# Designing a minibinder against peptide deformylase

The target is peptide deformylase from the Rhizobium/Agrobacterium group.

Target sequence: MTVLQIVFKPQPVLREKSTEIEEINDEIKKLAADMLDTMHESKGVGLAAVQVGIAKRLIVIDIPKQDEERTPMVLVNPEILASSEKRSFFREGCLSIPGIMADIDRPSEVTIQYRDLDGTRRVINASGVLATCLQHEIDHLNGVLFTDYLETY

Starting binder: RIYVFFDGQLFEYSSLTDDEIDEILAKMYEKFKKILKGKSEEEIRKEMNKYLTEEMKKYDNFYNF

Here is the predicted structure of the unmutated complex.
Amino acid sequence: MTVLQIVFKPQPVLREKSTEIEEINDEIKKLAADMLDTMHESKGVGLAAVQVGIAKRLIVIDIPKQDEERTPMVLVNPEILASSEKRSFFREGCLSIPGIMADIDRPSEVTIQYRDLDGTRRVINASGVLATCLQHEIDHLNGVLFTDYLETY
Amino acid sequence: RIYVFFDGQLFEYSSLTDDEIDEILAKMYEKFKKILKGKSEEEIRKEMNKYLTEEMKKYDNFYNF
Repeated sequence: MTVLQIVFKPQPVLREKSTEIEEINDEIKKLAADMLDTMHESKGVGLAAVQVGIAKRLIVIDIPKQDEERTPMVLVNPEILASSEKRSFFREGCLSIPGIMADIDRPSEVTIQYRDLDGTRRVINASGVLATCLQHEIDHLNGVLFTDYLETY
Repeated sequence: RIYVFFDGQLFEYSSLTDDEIDEILAKMYEKFKKILKGKSEEEIRKEMNKYLTEEMKKYDNFYNF
């Protein structure tokens, strides 16, 4: 079990566009496992590799549900294929921006393409908390922080 | 709405710029640095994150994405 150091705003790496992962090797698998440990230790439900200082397109998600078995997700090279016109608000926080939360408006549903750690291509349609989490984490891979949405007023 | 937990209180804002957010975060860090004298920056930020997350979880519908 290895807990990685979380990178905090305004560290410049958070603004980097993360690079695609070409090979899912043992190094990537270890990074994903360490990211899951780091996220769980910090009580987060999502984490992007750039938040631990590694600007690669890798995210991990584990949203707790009372009535269902928890299944952590590891997403390599995730991409939004489609998003709904219908939007919803969630109260978002970020492990890299402690002490701040805000109501953020986003598409309520998204269709996501990614590779799992076995290299298998997956396509899912996500809604609710998962949809918001996916969009939040993918934004990190593009150097976008949820606080960027707060400047329009 | 934007909510900032600082010095044991929750503040509400209608908007914040990127620079204002950075200033708030710096003030948060300085507060924790004084409390955790002798600790490295890494240790201070880790304890800061832990404390703030626990306090903010007391508010409904909050997620650390």

Every structure and every effect on binding described here is a computed prediction, not a measurement.

## 1. E42Y and L52Q

Problem: Is E42Y with L52Q an upgrade over the starting binder, the initial template?

Solution: No, it is a large predicted downgrade, so the template stays. Both substitutions sit in the binder's second helix. Y42 rests on target Q5, as E42 did. Q52 still meets target P98 and G99 and adds a hydrogen bond to the G99 backbone, but binder M56 loses target G99 and I100. Burying a polar amide in place of leucine may cost more than that bond repays.

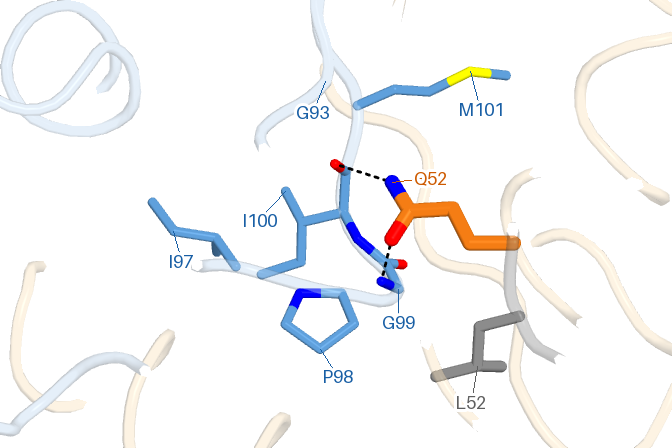
L52Q near target P98 and G99, with the old side chain gray, the new one orange and target residues blue. These views use one predicted model apiece and draw its polar contacts as dashes; the text goes by what most predictions agree on, which may be fewer bonds.

## 2. R1K, S15F, D18K and F65I

Problem: Do R1K, S15F, D18K and F65I together hurt or help binding?

Solution: They are predicted to hurt greatly and are dropped. In the first helix, D18K trades salt bridges with target K9 and R15 for a positive charge beside K9. At the C-terminus, I65 gains target E137 but loses the ring's contacts with target V45, V129 and T132. Either change could be responsible, while K1 and F15 keep the old contacts.

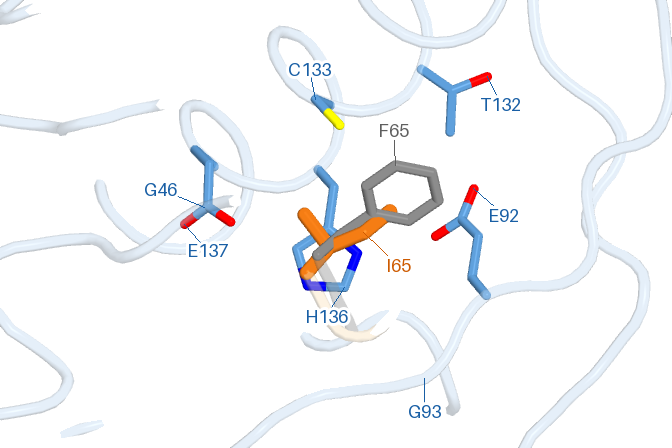
F65I among target E92, C133, H136 and E137.

## 3. R1Y and F62D

Problem: What is the likely effect of R1Y with F62D?

Solution: A loss in binding is predicted, and the template stands. Y1 keeps its backbone bond to target D103. In the binder's tail, D62 leaves target G93 and forms a salt bridge with target R91, but binder Y63 loses its backbone bond to that arginine. The charge pair may not make up for a disturbed tail.

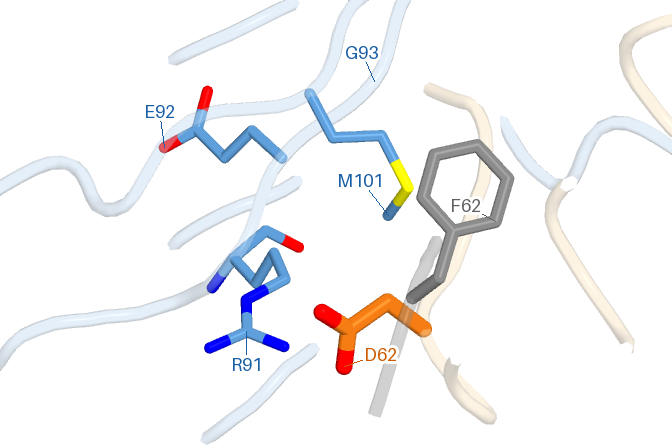
F62D beside target R91, G93 and M101.

## 4. F5M and F65M

Problem: What do F5M and F65M do to binding?

Solution: Nothing notable; predicted binding holds steady, and the template is retained. M5 preserves the first strand's backbone bond to target G99. M65 gives up target V129 and T132 but keeps V45, E92, C133 and H136, suggesting that a flexible hydrophobic chain can stand in for the ring.

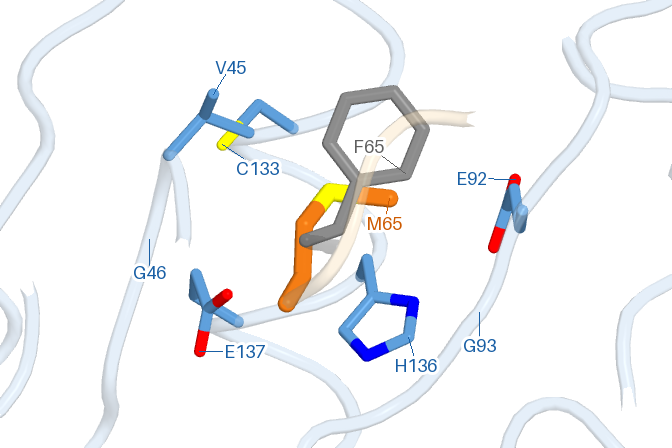
F65M among target V45, E92, C133 and H136.

## 5. L16I and F65M

Problem: How would binding shift if the binder took on L16I and F65M?

Solution: It is not expected to shift, so neither is adopted. In the loop before the first helix, I16 settles against target L150, which L16 only grazed. M65 behaves as in the previous variant, while binder Y3 loses its hydrogen bond to target R91. Small gains and losses may cancel.

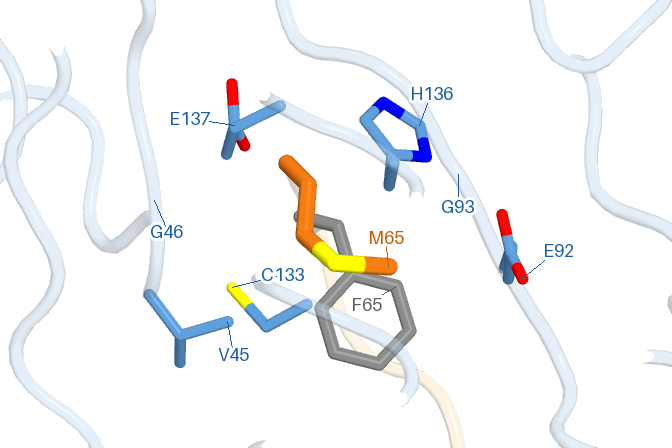
F65M near target V45, G93, C133 and H136.

## 6. I2V and N61P

Problem: Compared with the template, does the variant with I2V and N61P have improved binding?

Solution: Yes, predicted binding improves, and this becomes the template. On the first strand, V2 keeps target L150 and adds A102, while binder Y3 bonds to target D103 and binder V4 reaches target I100. N61 only brushed target R91, and P61 makes no lasting contact. Valine may seat the strand better, or proline may stiffen the tail.

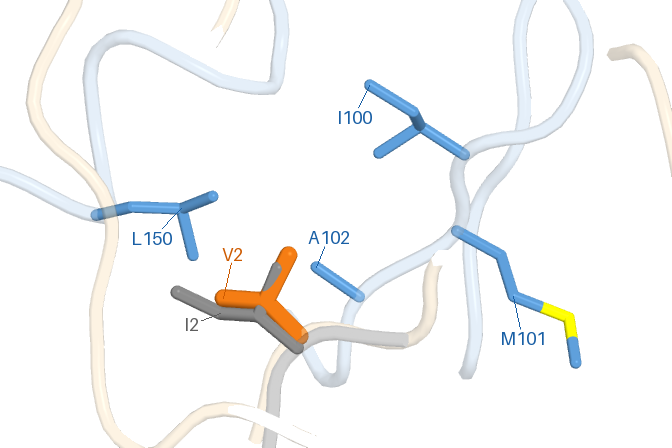
I2V beside target A102 and L150.

## 7. V4Q and N64S

Problem: Is V4Q with N64S an upgrade over the template?

Solution: No, it is a steep computed downgrade and is discarded. Q4 still lies against target I100, and S64 keeps the tail's contacts with target V45 and L95. Elsewhere, hydrogen bonds from binder Y3 to target D103 and from binder F65 to target H136 disappear. Glutamine may suit its nonpolar neighbor poorly, but the contacts do not explain so large a drop.

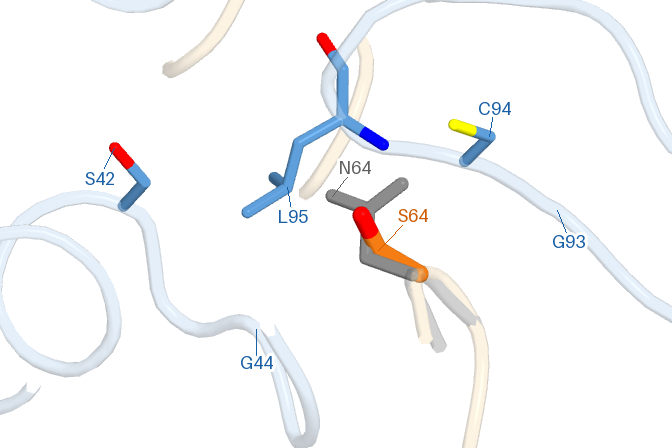
N64S near target G44, C94 and L95.

## 8. R1M and K46R

Problem: Do R1M and K46R hurt or help binding?

Solution: They are predicted to help, and both join the template. M1 makes the same backbone bond to target D103 as R1. In the second helix, K46R exchanges a faint contact with target E41 for an equally faint one with target Q5. The contacts leave this gain unexplained.

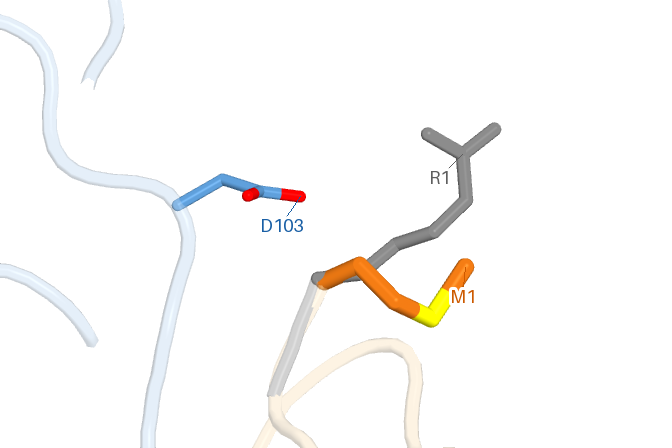
R1M next to target D103.

## 9. L16E and F65M

Problem: What is the likely effect of L16E with F65M?

Solution: A loss in binding is expected, so the template stays. E16 remains at the rim, brushing target L150 and now E151. M65 loses target V129, and binder V2 loses target A102. Since earlier variants with F65M hold steady, suspicion falls on placing E16 near another glutamate, although the template has changed in between.

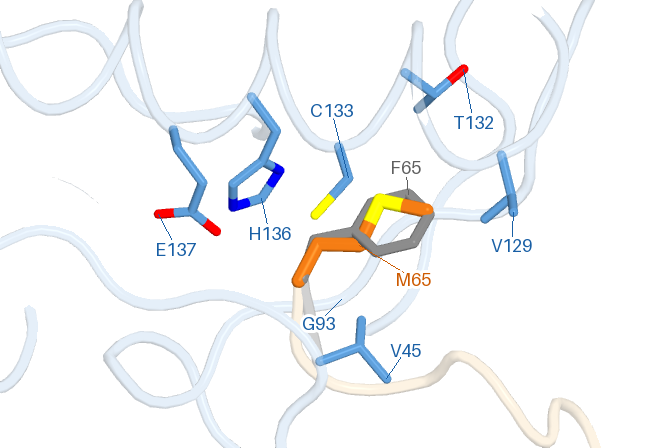
F65M among target V45, V129, T132 and H136.

## 10. F5A and N64M

Problem: What do F5A and N64M do to binding?

Solution: They sharply weaken modelled binding and are set aside. A5 keeps its backbone bond to target G99, and M64 still meets target V45 and L95. However, binder V4 loses target I100, and binder N49 loses its hydrogen bond to target L95. Removing the ring may loosen the binder's fold, or methionine may fit the tail less well than asparagine.

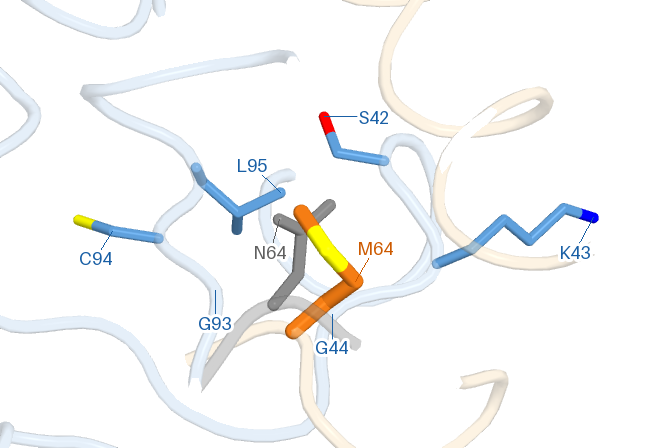
N64M near target K43, G44 and L95.

## 11. V2N, Y3E, S15Y and F65Q

Problem: How would binding shift with V2N, Y3E, S15Y and F65Q?

Solution: It is predicted to weaken greatly, and the template is kept. The variant cannot be placed reliably on the target, so its contacts are unknown. In the template, V2 touches target A102 and L150, Y3 lies on target R91 and M101, S15 bonds to the backbone of target L150, and F65 fills the pocket around target C133. Making positions 2, 3 and 65 more polar plausibly removes anchors at both ends of the chain.

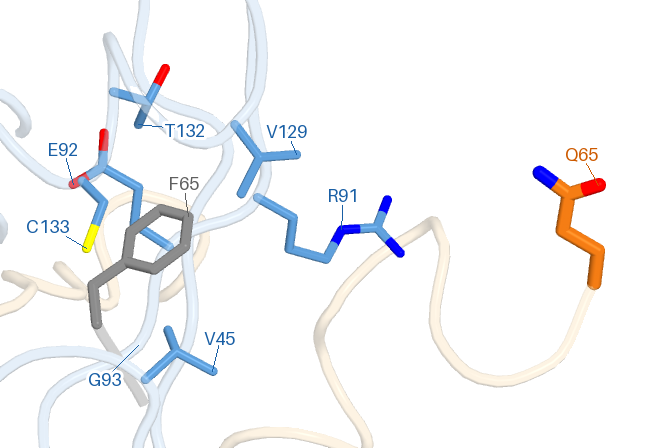
F65Q, laid onto the template's pose, near target V45, V129 and C133.

## 12. N49L, D60M, Y63I and F65M

Problem: Compared with the template, does binding improve with N49L, D60M, Y63I and F65M?

Solution: Yes, computed binding improves, and all four are carried forward. In the second helix, L49 rests on target L95, whose backbone N49 had bonded. M60 lies against target R91 and M101, which D60 hardly reached. I63 moves from around target G99 to M101 onto target F90 and V129, with backbone bonds to R91 and G93. M65 stays in the pocket, losing target V45, V129 and T132 but bonding through its backbone to target Q51. Added hydrophobic contact and a reseated tail may explain the gain, though no substitution can claim it alone.

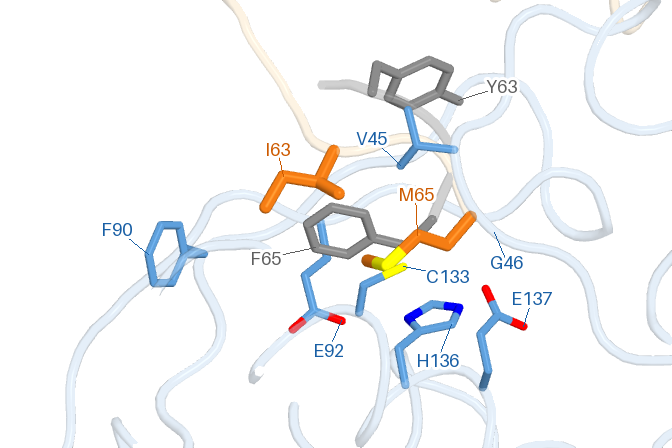
F65M and Y63I near target F90, E92, C133 and H136.

## 13. D22S, I24A, E41D and R45G

Problem: Is the combination of D22S, I24A, E41D and R45G an upgrade?

Solution: No, it is a predicted downgrade and is not kept. D22S reduces a salt bridge with target K9 to a hydrogen bond. A24 loses a slight touch on target I100, G45 nearly lets go of target F8, and position 41 has no steady contact either way. Weaker charge pairing and a helix-destabilizing glycine are both plausible causes.

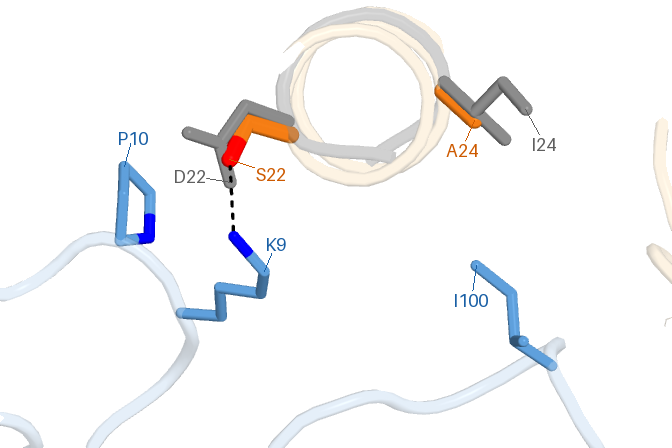
D22S and I24A near target K9, P10 and I100.

## 14. M1A, L10G, M56I and N64S

Problem: Do M1A, L10G, M56I and N64S hurt or help binding?

Solution: They are expected to hurt badly, so the template stands. A1 keeps its backbone bond to target D103, but I56 loses target I100 and S64 no longer leans on target L95. On the second strand, L10G removes a light contact with target M101. Shorter side chains probably leave the interface looser, and glycine may also destabilize the strand.

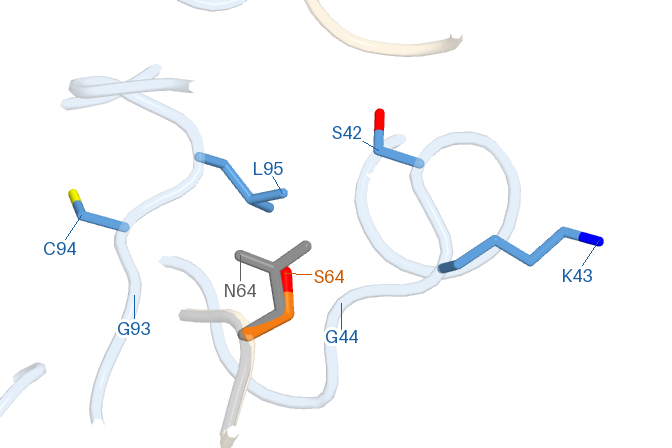
N64S beside target G93, C94 and L95.

## 15. M1Y and Y3Q

Problem: What is the likely effect of M1Y with Y3Q?

Solution: The prediction is a loss in binding, and both are dropped. Y1 loses the backbone bond to target D103. Q3 holds on to target M101 but lacks tyrosine's contact with target R91 and hydrogen bond to target D103. The start of the strand seems less firmly attached.

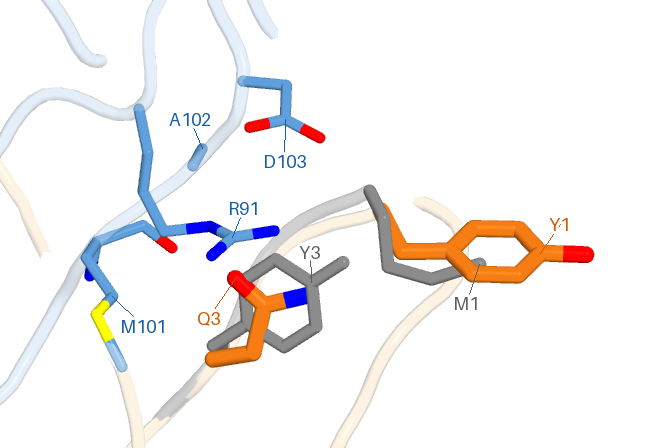
Y3Q and M1Y near target R91, M101 and D103.

## 16. L16F, D22S, K57I and M60R

Problem: What do L16F, D22S, K57I and M60R do to binding?

Solution: They greatly weaken predicted binding, leaving the template unchanged. R60 keeps methionine's contacts but brings a positive charge beside target R91, and S22 again forfeits the salt bridge with target K9. F16 and I57 remain peripheral. Poorer electrostatics may outweigh new hydrogen bonds from binder N64 to the backbone of target S42 and K43.

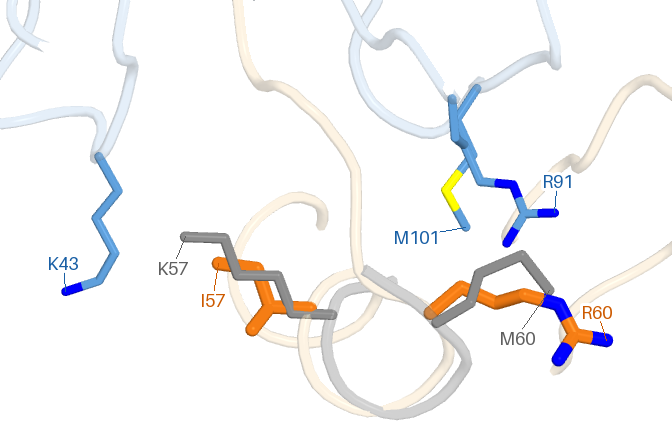
M60R and K57I near target K43, R91 and M101.

## The resulting design and its lessons

The best design is variant 12, which carries R1M, I2V, K46R, N49L, D60M, N61P, Y63I and F65M. It is predicted to bind far better than the starting binder, with a confidently modelled interface.

Final binder: MVYVFFDGQLFEYSSLTDDEIDEILAKMYEKFKKILKGKSEEEIRREMLKYLTEEMKKYMPFINM

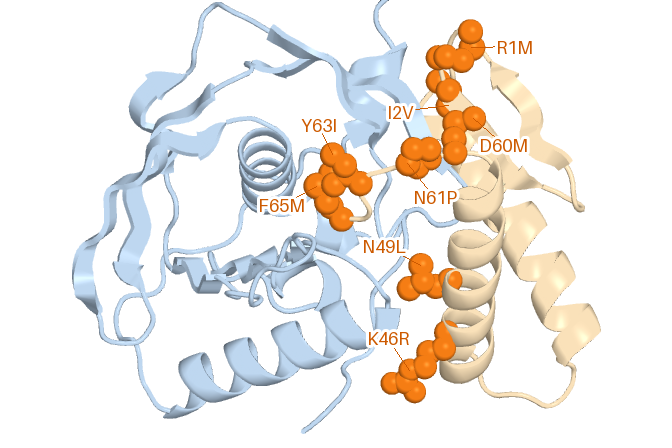
The whole final complex, with the target pale blue, the binder pale orange and side chains that differ from the start as orange spheres.

Because substitutions always come in groups here, preferences at single positions are inferences. The predictions favor a first strand whose backbone pairs with target G99, M101 and D103, with valines at binder positions 2 and 4 and tyrosine at 3. On the helices, they favor acidic residues at 18 and 22 facing the target's basic patch at K9 and R15. Hydrophobic side chains at binder positions 21, 25, 49, 52 and 56 suit the target stretch from L95 to M101.

In the binder's tail, they favor methionine at 60 and phenylalanine at 62 against target R91 and M101, with proline at 61, isoleucine at 63 and asparagine at 64. Either methionine or phenylalanine at 65 suits the pocket lined by target C133 and H136.

The predictions argue against positive charges beside target K9 or R91, polar replacements at hydrophobic anchors, glycine within a helix or strand, and replacing binder N64.